User: The target is the protein component of ribonuclease P from Pseudomonadota.

Target sequence: MKVSSLKGNAKFDSIFISNDYQIQAGPFKILLKKNRTNDLSLGLIIPKKKIALASNRNFVKRRVREIIRNEKFLGHDIIFLVKQKIKDFDKTKVKNHINNLKRKLESISNATQSNQ

Starting antibody Fv, numbered sequentially along each chain: VH: EVQLQESGPSLVKPSQTLSLTCSVTGDSITSNVWSWIRKFPGNKLEYMGYIFLDGRSNYHPSLKSRISITRDTSKNQYYLQLNSVTTEDTATYYCASANGSVWGAGTTVTVSS VL: DIVLTQSPATLSVTPGDSVSLSCRASQSVSNYLHWYQQKSHESPRLLIKYVSQSLSGIPSRFSGSGSGTDFTLSINSVETEDFGMYFCQQTKDLPLTFGGGTKLEIK

Backbone model:
């Protein structure tokens, strides 16, 4: 299953302005918006000022791509962002936050559109 | 709780620059999209523009030649500058999250000689 | 620009009446249509997002419907606190635009 890269300022802006769901765990946030296709797209906002080391940014990128590579998320545009600076990067703690996002995403994909 | 508060002058002379500040508490300015909206006499609302997480701004086409939306991440503030104002710029100015979930109280600006 | 036309401009009603406010778009906005309330001396308040999704804390007497270009905000049994301005907004295309508003006032 292919996860496309979300591209273009207009697409990022659109998802922030009009998304269907927002979830967060620790310093991380996901925005999720239905598209009108069967595609899955991911945009990553992981600033150097919030995660300084490139190896740590890449660790986060890999974990996020793993949790969203799921047929349940087909038909969505997803933005992942680091909303708060991580002072002491702890891979176990970061992994736990990302796993919490995974659980919240799966809950949304199953049910919550009708409850809003 | 996210809160927004506008500040700036209530009176500006024609041809001058209108400058407003929005102070944001309860959220980081770099983790959301923030906007300026104004309400004219007669209750017309205009979405003036926004500033994105990375500092890029987008403006209403009718204002593009004279508007600037900027920020200072160290103060957690974002700003409106509107150049060359006329009496037609008299309005109540609001800062708001771009999705409309949070608004400031608004500040009324009169453009008069 | 996508123009949103709200009608009527003014509704004069007695508390307990049920009303419908119209918003028409100059082109399809899909479901990216939202409703705001603004009472005197207050900031706008988001009531309904995406046509029909009520925000937390919004009374159940408010409901939204429609699709594409024609949208309706319904208020069943208007209460005295409901008087004020109502605006629709589209977020389908830039620039983001608001309707001209409907004033709900006491008869």
């Amino acid at each position: 299953m292919k996860v496309s890269s979300l591209k273009g300022n207009a697409k990022f802006d659109s998802i922030f302005i009009s998304n269907d769901y927002q979830i967060q765990a620790g310093p991380f946030k996901i925005l999720l918006k239905k598209n009108r296709t069967n595609d899955l797209s991911l945009g990553l906002i992981i600033p150097k000022k919030k995660i300084a080391l490139a190896s740590n940014r890449n660790f986060v990128k890999r974990r996020v791509r793993e949790i969203i590579r799921n047929e349940k998320f087909l038909g969505h545009d997803i933005i992942f962002l680091v909303k708060q600076k991580i002072k002491d990067f702890d891979k176990t703690k970061v992994k736990n936050h990302i796993n919490n996002l995974k659980r919240k995403l799966e809950s949304i994909s199953n049910a919550t559109q009708s409850n809003q | 709780e996210v809160q927004l508060q506008e500040s700036g002058p209530s009176l500006v002379k024609p041809s001058q620059t209108l400058s407003l500040t929005c102070s944001v508490t309860g959220d980081s300015i770099t983790s959301n999209v923030w906007s300026w909206i104004r309400k004219f006499p007669g209750n017309k609302l205009e979405y003036m523009g926004y500033i994105f997480l990375d500092g890029r701004s987008n403006y209403h086409p009718s204002l593009k030649s004279r508007i600037s939306i900027t920020r200072d991440t160290s103060k957690n503030q974002y700003y409106l500058q509107l150049n060359s104002v006329t009496t037609e710029d008299t309005a109540t100015y609001y800062c708001a999250s771009a999705n409309g979930s949070v608004w400031g109280a608004g500040t009324t600006v009169t453009v008069s000689s | 620009d996508i123009v949103l036309t709200q009608s009527p401009a003014t509704l004069s009603v007695t508390p307990g009446d049920s009303v419908s406010l119209s918003c028409r778009a100059s082109q399809s906005v899909s479901n990216y249509l939202h409703w705001y309330q603004q009472k005197s001396h207050e900031s706008p308040r988001l009531l309904i997002k995406y046509v029909s999704q009520s925000l937390s804390g919004i009374p159940s007497r408010f409901s939204g419907s429609g699709s594409g270009t024609d949208f309706t905000l319904s208020i069943n049994s208007v209460e005295t606190e409901d008087f004020g301005m109502y605006f629709c907004q589209q977020t389908k295309d830039l620039p983001l635009t608001f309707g001209g508003g409907t004033k709900l006032e006491i008869k």

Advisor: Every structure and binding outcome here is a computed prediction, and none comes from an experiment.

User: I'll mark heavy and light chain residues H: and L:, leaving the target's unprefixed. The first round changes L:Asn31 to Val, in CDR-L1, where the asparagine has no lasting contact with the target. Is predicted binding tighter or looser?

Advisor: Neither, really. Valine makes no lasting contact either, which probably explains the indifference. Elsewhere, H:Ser31 gains a hydrogen bond to the backbone of Lys83, to no clear benefit. The starting design remains the baseline.

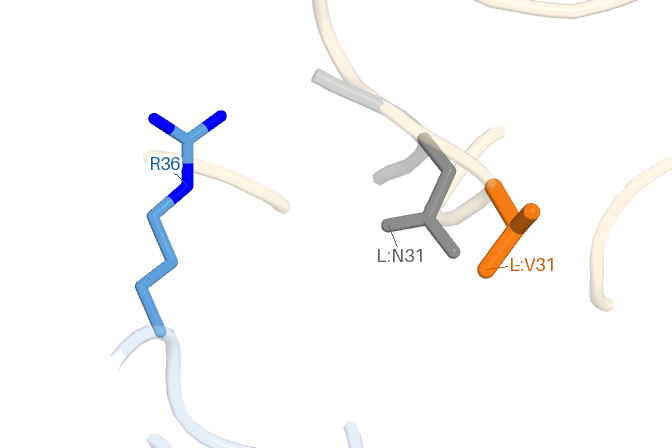
L:Asn31 to Val near Arg36, with the old side chain gray, the new one orange and the target's residues blue. Each close-up shows one of several predicted models, with close polar atoms joined by dashes; the description keeps to bonds found in a majority of the models.

User: Is there any predicted binding penalty from L:Tyr50 to Lys? This CDR-L2 tyrosine rests against Ser18 and Asn19 and hydrogen bonds to the Asn19 backbone.

Advisor: None; it's a large bonus, and this becomes the baseline. Lysine trades those contacts for a salt bridge with Asp20, so a complementary charge seems worth more here than a ring. Elsewhere, H:Ser31 gains hydrogen bonds to the target's Lys50 and the Lys83 backbone, and H:Asn99 settles against Ile17.

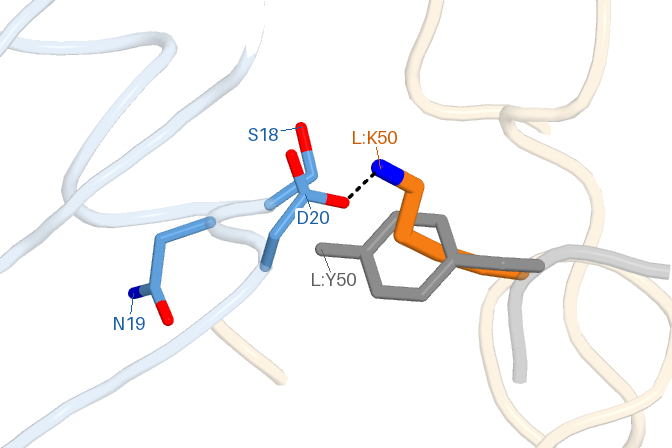
L:Tyr50 to Lys, with Ser18, Asn19 and Asp20.

User: In CDR-H2, H:Arg56 forms a salt bridge with Asp13 and lies against Asn9, hydrogen bonding to it. Is the H:Arg56 to Leu variant predicted to bind less well than the baseline?

Advisor: Yes, far less well. The variant has no reliable predicted pose, so its contacts can't be described. Leucine offers neither a charge nor a side-chain hydrogen bond, and losing the pairing with Asp13 is a plausible cause.

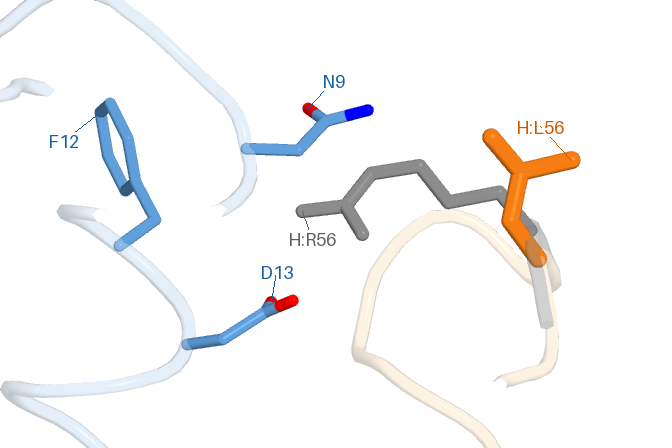
H:Arg56 to Leu, with Asn9, Phe12 and Asp13.

User: H:Tyr50, also in CDR-H2, hydrogen bonds to Asp13 and packs against both it and Ile17. Would H:Tyr50 to Asn be a step backward?

Advisor: Yes, predicted binding worsens greatly. Asparagine only grazes Ile17 and appears too short to reach Asp13. The neighbors suffer too: H:Phe52 moves from Phe12 and Phe16 toward Ile17, and H:Leu53 loses Ile45. The tyrosine may help position the whole loop.

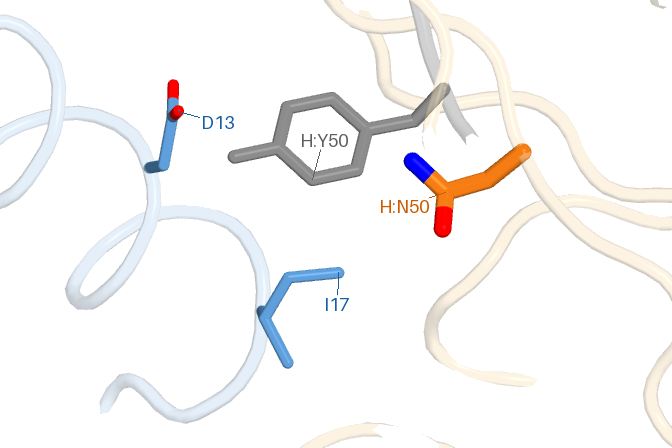
H:Tyr50 to Asn, with Asp13 and Ile17.

User: The ring of H:Phe52, in the same loop, sits against Phe12, Asp13 and Phe16 on a target helix. Tighter or looser binding after H:Phe52 to His?

Advisor: Looser, by the prediction. Histidine stays against Asp13 and adds a hydrogen bond to it, but loses both phenylalanines, while H:Leu53 loses Leu81. The polar gain apparently cannot pay for the lost hydrophobic packing.

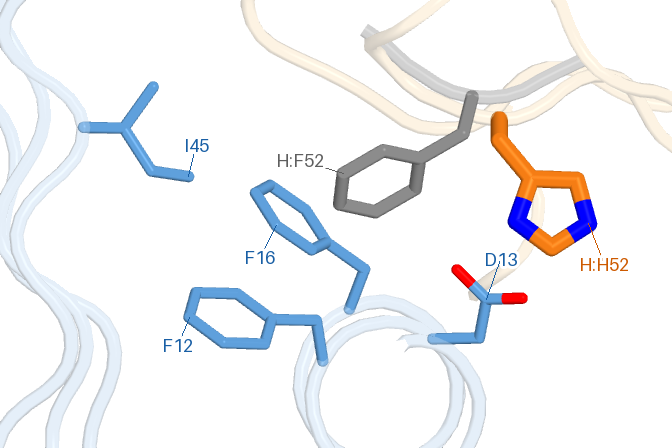
H:Phe52 to His, with Phe12, Asp13, Phe16 and Ile45.

User: Next door, H:Leu53 nestles among Phe16, Ile45 and Leu81. Any penalty from H:Leu53 to Trp?

Advisor: Yes, a heavy predicted penalty. Tryptophan touches Phe12, Phe16 and Ile45 and hydrogen bonds to Asp13, but misses Leu81, and the antibody shifts. H:Asp27 switches its salt bridge from Lys83 to Lys29, and H:Ser31 loses its hydrogen bonds to the target's Lys50 and Lys83. The ring is probably too bulky for the original fit.

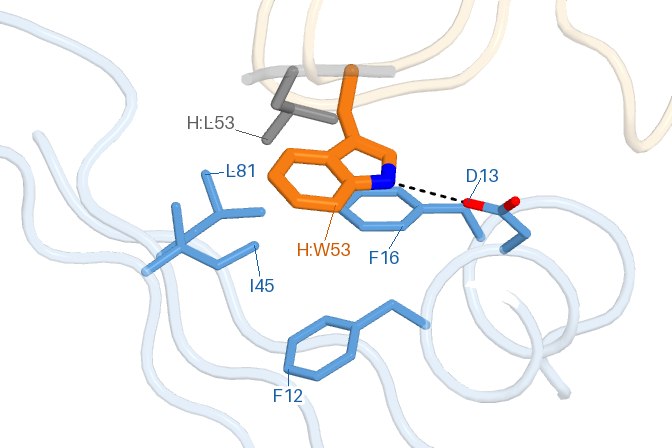
H:Leu53 to Trp, with Phe12, Asp13, Phe16, Ile45 and Leu81.

User: Take that same leucine, against Phe16, Ile45 and Leu81, and change H:Leu53 to Ala. Is this variant expected to bind less well than the baseline?

Advisor: Yes, much less well. Alanine reaches only Phe16. The pose shifts again, breaking the same links from H:Asp27 and H:Ser31. Underfilling this hydrophobic patch seems to unseat the antibody, much as overfilling does.

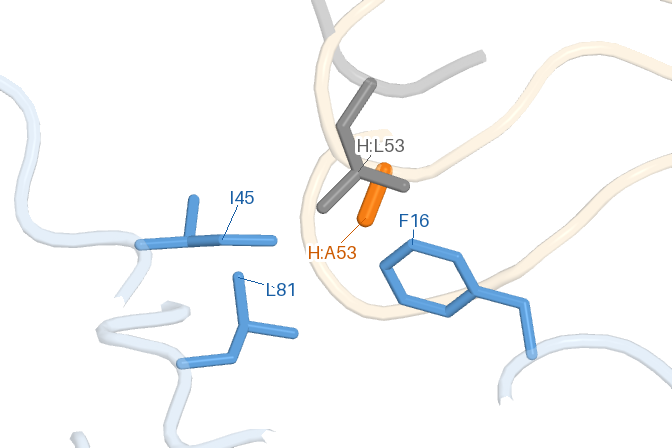
H:Leu53 to Ala, with Phe16, Ile45 and Leu81.

User: In CDR-H1, H:Ser31 touches Lys83 and hydrogen bonds to its backbone and to the target's Lys50. Would H:Ser31 to Leu set the binder back?

Advisor: Yes, a long way, in the prediction. Leucine still touches Lys83, but its side chain cannot hydrogen bond. The pose moves, and H:Thr30 loses the target's Lys50, H:Asp27 its salt bridge with Lys83, and H:Tyr50 its hydrogen bond to Asp13. Polar contacts here probably help hold the antibody in register.

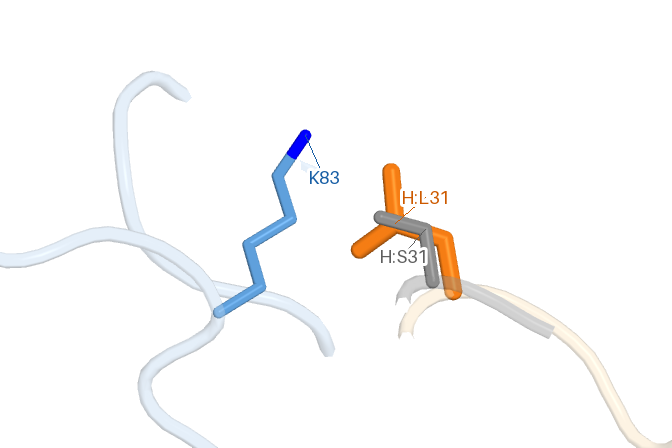
H:Ser31 to Leu beside Lys83, with the old binder laid onto the new pose.

User: H:Asn99, in CDR-H3, leans on Ile17. Does binding come out tighter or looser with H:Asn99 to Leu?

Advisor: The prediction is looser. Leucine also leans on Ile17, while elsewhere L:Tyr32 gains a hydrogen bond to Asp20 and H:Leu53 slips off Ile45. These contacts don't clearly explain the loss, but a hydrophobic neighbor evidently doesn't guarantee that a hydrophobic replacement helps.

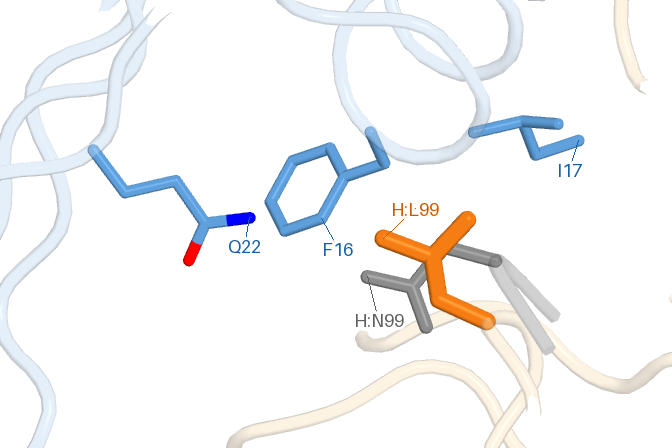
H:Asn99 to Leu, with Phe16, Ile17 and Gln22.

User: Back to H:Arg56, which pairs with Asp13 and hydrogen bonds to Asn9. Does H:Arg56 to Ala carry a penalty?

Advisor: Yes, a large one is predicted, and again no trustworthy pose emerges. Since tiny alanine fares badly too, the trouble with leucine is unlikely to be crowding. The missing arginine contacts are the likelier cause.

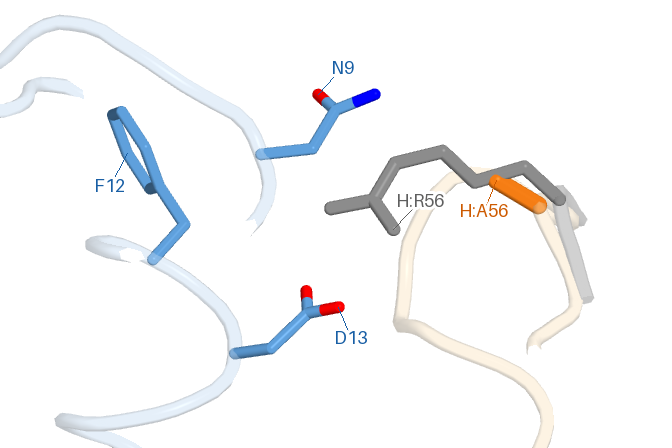
H:Arg56 to Ala, with the variant laid onto the earlier design's pose beside Asn9, Phe12 and Asp13.

User: H:Ser31 still hydrogen bonds to the target's Lys50 and the Lys83 backbone. Is the H:Ser31 to Asn variant predicted to bind less well than the baseline?

Advisor: No, it binds better in the prediction and becomes the baseline. Asparagine keeps those hydrogen bonds and the packing against Lys83, preserving the polar character that leucine lacks. Its longer amide side chain may meet those partners at better angles, though the unchanged contacts don't account for the gain.

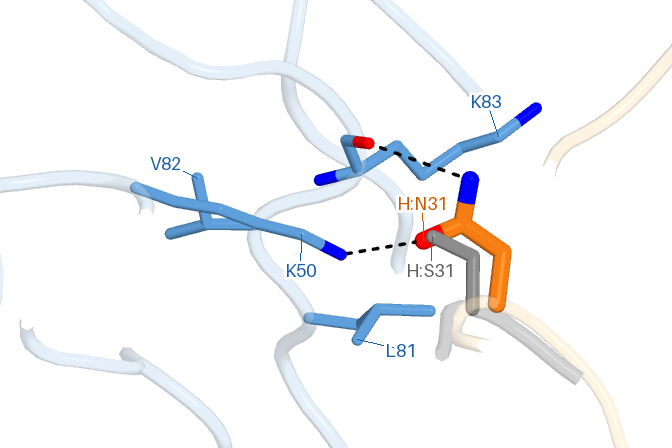
H:Ser31 to Asn, with the target's Lys50, Leu81, Val82 and Lys83.

User: With H:Asn31 in place, H:Leu53 still contacts Phe16, Ile45 and Leu81. Would H:Leu53 to Ala be a step backward on this baseline?

Advisor: Yes, modelled binding again worsens sharply. Alanine keeps only Phe16, H:Tyr50 comes away from Asp13, and H:Phe52 loses Phe12. The change in CDR-H1 apparently can't make up for leaving Ile45 and Leu81 uncovered.

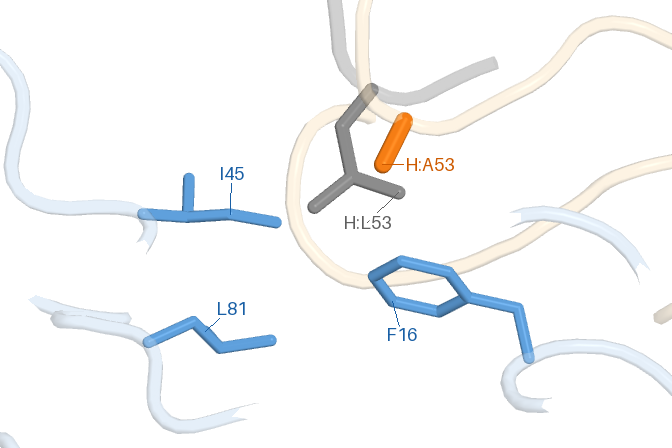
H:Leu53 to Ala on the H:Asn31 baseline, with Phe16, Ile45 and Leu81.

User: And H:Leu53 to Phe, facing that same patch of Phe16, Ile45 and Leu81? Tighter or looser?

Advisor: Far looser, as computed. Phenylalanine touches Phe16, Leu81 and the target's Leu31, but not Ile45. The antibody shifts, H:Thr30 and H:Asn31 lose their hydrogen bonds to the target's Lys50, and H:Asn31 also lets go of the Lys83 backbone. Taken with tryptophan and alanine, this suggests that leucine's size and branched shape matter as well as its hydrophobicity.

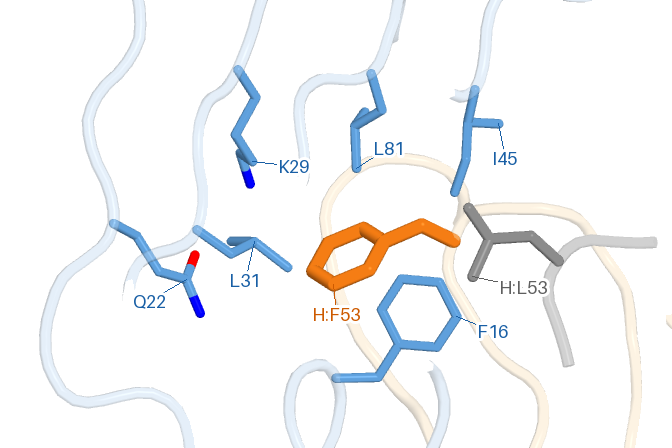
H:Leu53 to Phe, with the target's Phe16, Gln22, Lys29, Leu31, Ile45 and Leu81.

User: L:Lys50 sits against Asp20 in a salt bridge. Any binding penalty from L:Lys50 to Tyr, restoring the starting residue?

Advisor: Yes, a steep predicted penalty. Tyrosine recovers its contacts with Ser18 and Asn19, including the backbone hydrogen bond, but gives up Asp20. The comparison favors lysine in both directions, which supports the salt bridge as the source of its advantage.

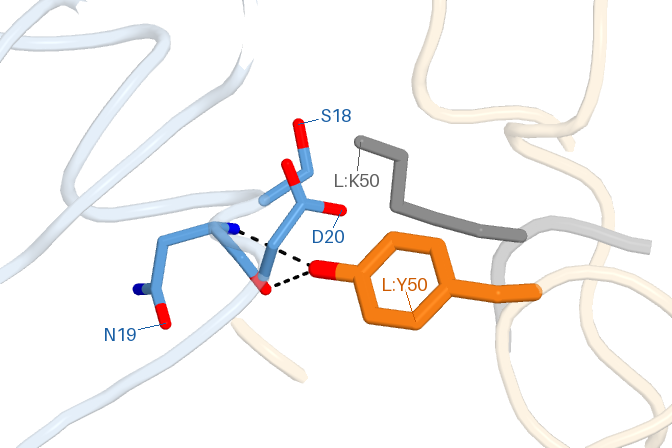
L:Lys50 to Tyr, with Ser18, Asn19 and Asp20.

User: In this baseline, H:Arg56 lies against Asn9 and keeps its salt bridge with Asp13. Should the H:Arg56 to Thr variant bind less well?

Advisor: Yes, it's predicted to bind far less well. Threonine holds no steady contact with the target. A short polar side chain is no substitute either, so the position probably needs arginine's reach and positive charge.

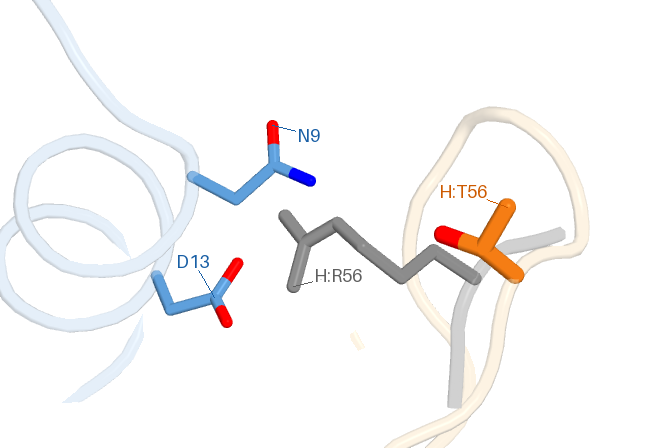
H:Arg56 to Thr, with Asn9 and Asp13.

User: H:Tyr50 packs against Asp13 and Ile17 and hydrogen bonds to the aspartate. Would H:Tyr50 to Phe, which removes just the hydroxyl, be a step backward?

Advisor: Yes, a big one in predicted binding. The ring keeps Ile17 but loses Asp13, and the pose shifts. H:Phe52 leaves Phe12, H:Leu53 leaves Ile45, and H:Asn99 leaves Ile17. Phenylalanine has the ring and asparagine has polarity, but this site seems to need both, with the ring carrying a hydroxyl out to Asp13.

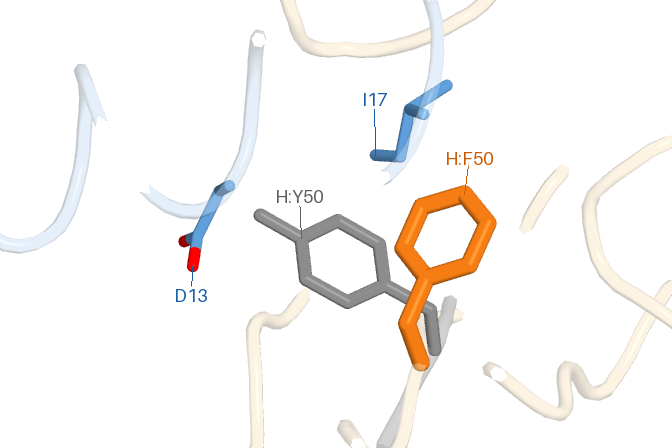
H:Tyr50 to Phe, with Asp13 and Ile17.

User: H:Phe52 still lies against Phe12, Asp13 and Phe16. Tighter or looser after H:Phe52 to Leu?

Advisor: Much looser, the prediction says. Leucine touches only Asp13, and H:Leu53 loses Leu81, as happens with histidine. Neither a smaller polar ring nor an aliphatic side chain holds the target's phenylalanines, so a broad, nonpolar aromatic face is probably what fits.

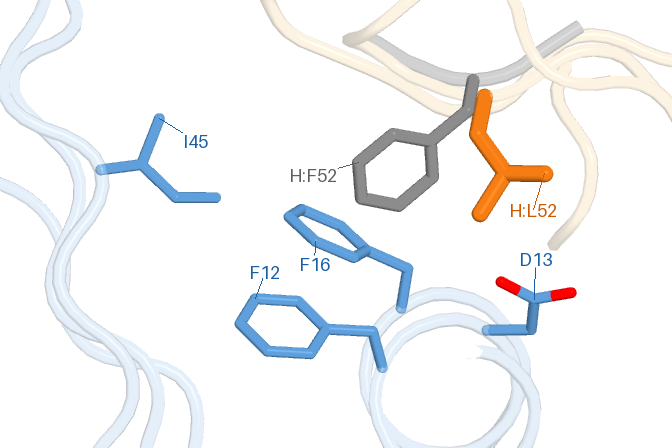
H:Phe52 to Leu, with Phe12, Asp13, Phe16 and Ile45.

User: In CDR-L1, L:Tyr32 rests against Ser18 and Lys33. Is there a penalty for L:Tyr32 to Asp?

Advisor: None; the prediction shows a bonus, and this becomes the baseline. Aspartate hydrogen bonds to Ser18 and forms a salt bridge with Lys33. L:Thr91 also gains a hydrogen bond to Ser18, and L:Lys50 one to its backbone. This polar patch seems to prefer a charged partner to a ring. L:Lys50 now lies near the like-charged Lys33, a repulsion the aspartate may soften.

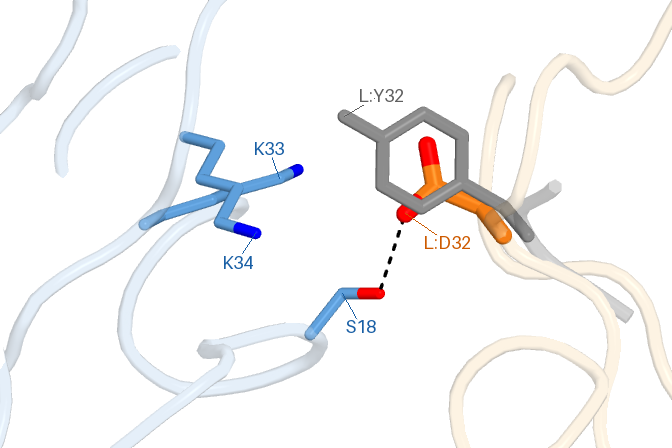
L:Tyr32 to Asp, with Ser18, Lys33 and Lys34.

User: Which design comes out best overall?

Advisor: The one combining L:Tyr50 to Lys, H:Ser31 to Asn and L:Tyr32 to Asp. It is predicted to bind far better than the starting design, and its interface is modelled with confidence.

Its sequence: VH: EVQLQESGPSLVKPSQTLSLTCSVTGDSITNNVWSWIRKFPGNKLEYMGYIFLDGRSNYHPSLKSRISITRDTSKNQYYLQLNSVTTEDTATYYCASANGSVWGAGTTVTVSS VL: DIVLTQSPATLSVTPGDSVSLSCRASQSVSNDLHWYQQKSHESPRLLIKKVSQSLSGIPSRFSGSGSGTDFTLSINSVETEDFGMYFCQQTKDLPLTFGGGTKLEIK

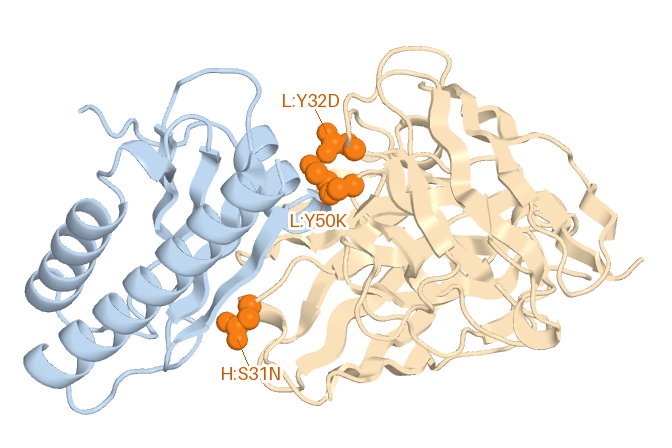
The whole final complex, with the target pale blue, the binder pale orange and the side chains that differ from the start as orange spheres.

User: So what does this target want from a binder?

Advisor: The predictions favor a closely fitted hydrophobic center with polar partners around it. CDR-H2 carries much of the interface. H:Phe52 sets an aromatic face against Phe12 and Phe16, and H:Leu53 fits a medium, branched side chain among Phe16, Ile45 and Leu81. Asp13 wants both the hydroxyl of H:Tyr50 and the long, positive side chain of H:Arg56.

Around that center, they favor a positive L:Lys50 for Asp20, a negative L:Asp32 for Lys33 and Ser18, and a hydrogen-bonding H:Asn31 for the target's Lys50 and the Lys83 backbone. They argue against shrinking H:Leu53 or making it aromatic, giving up the phenyl ring at H:Phe52, removing either polar link to Asp13, and putting leucine at H:31 or H:99.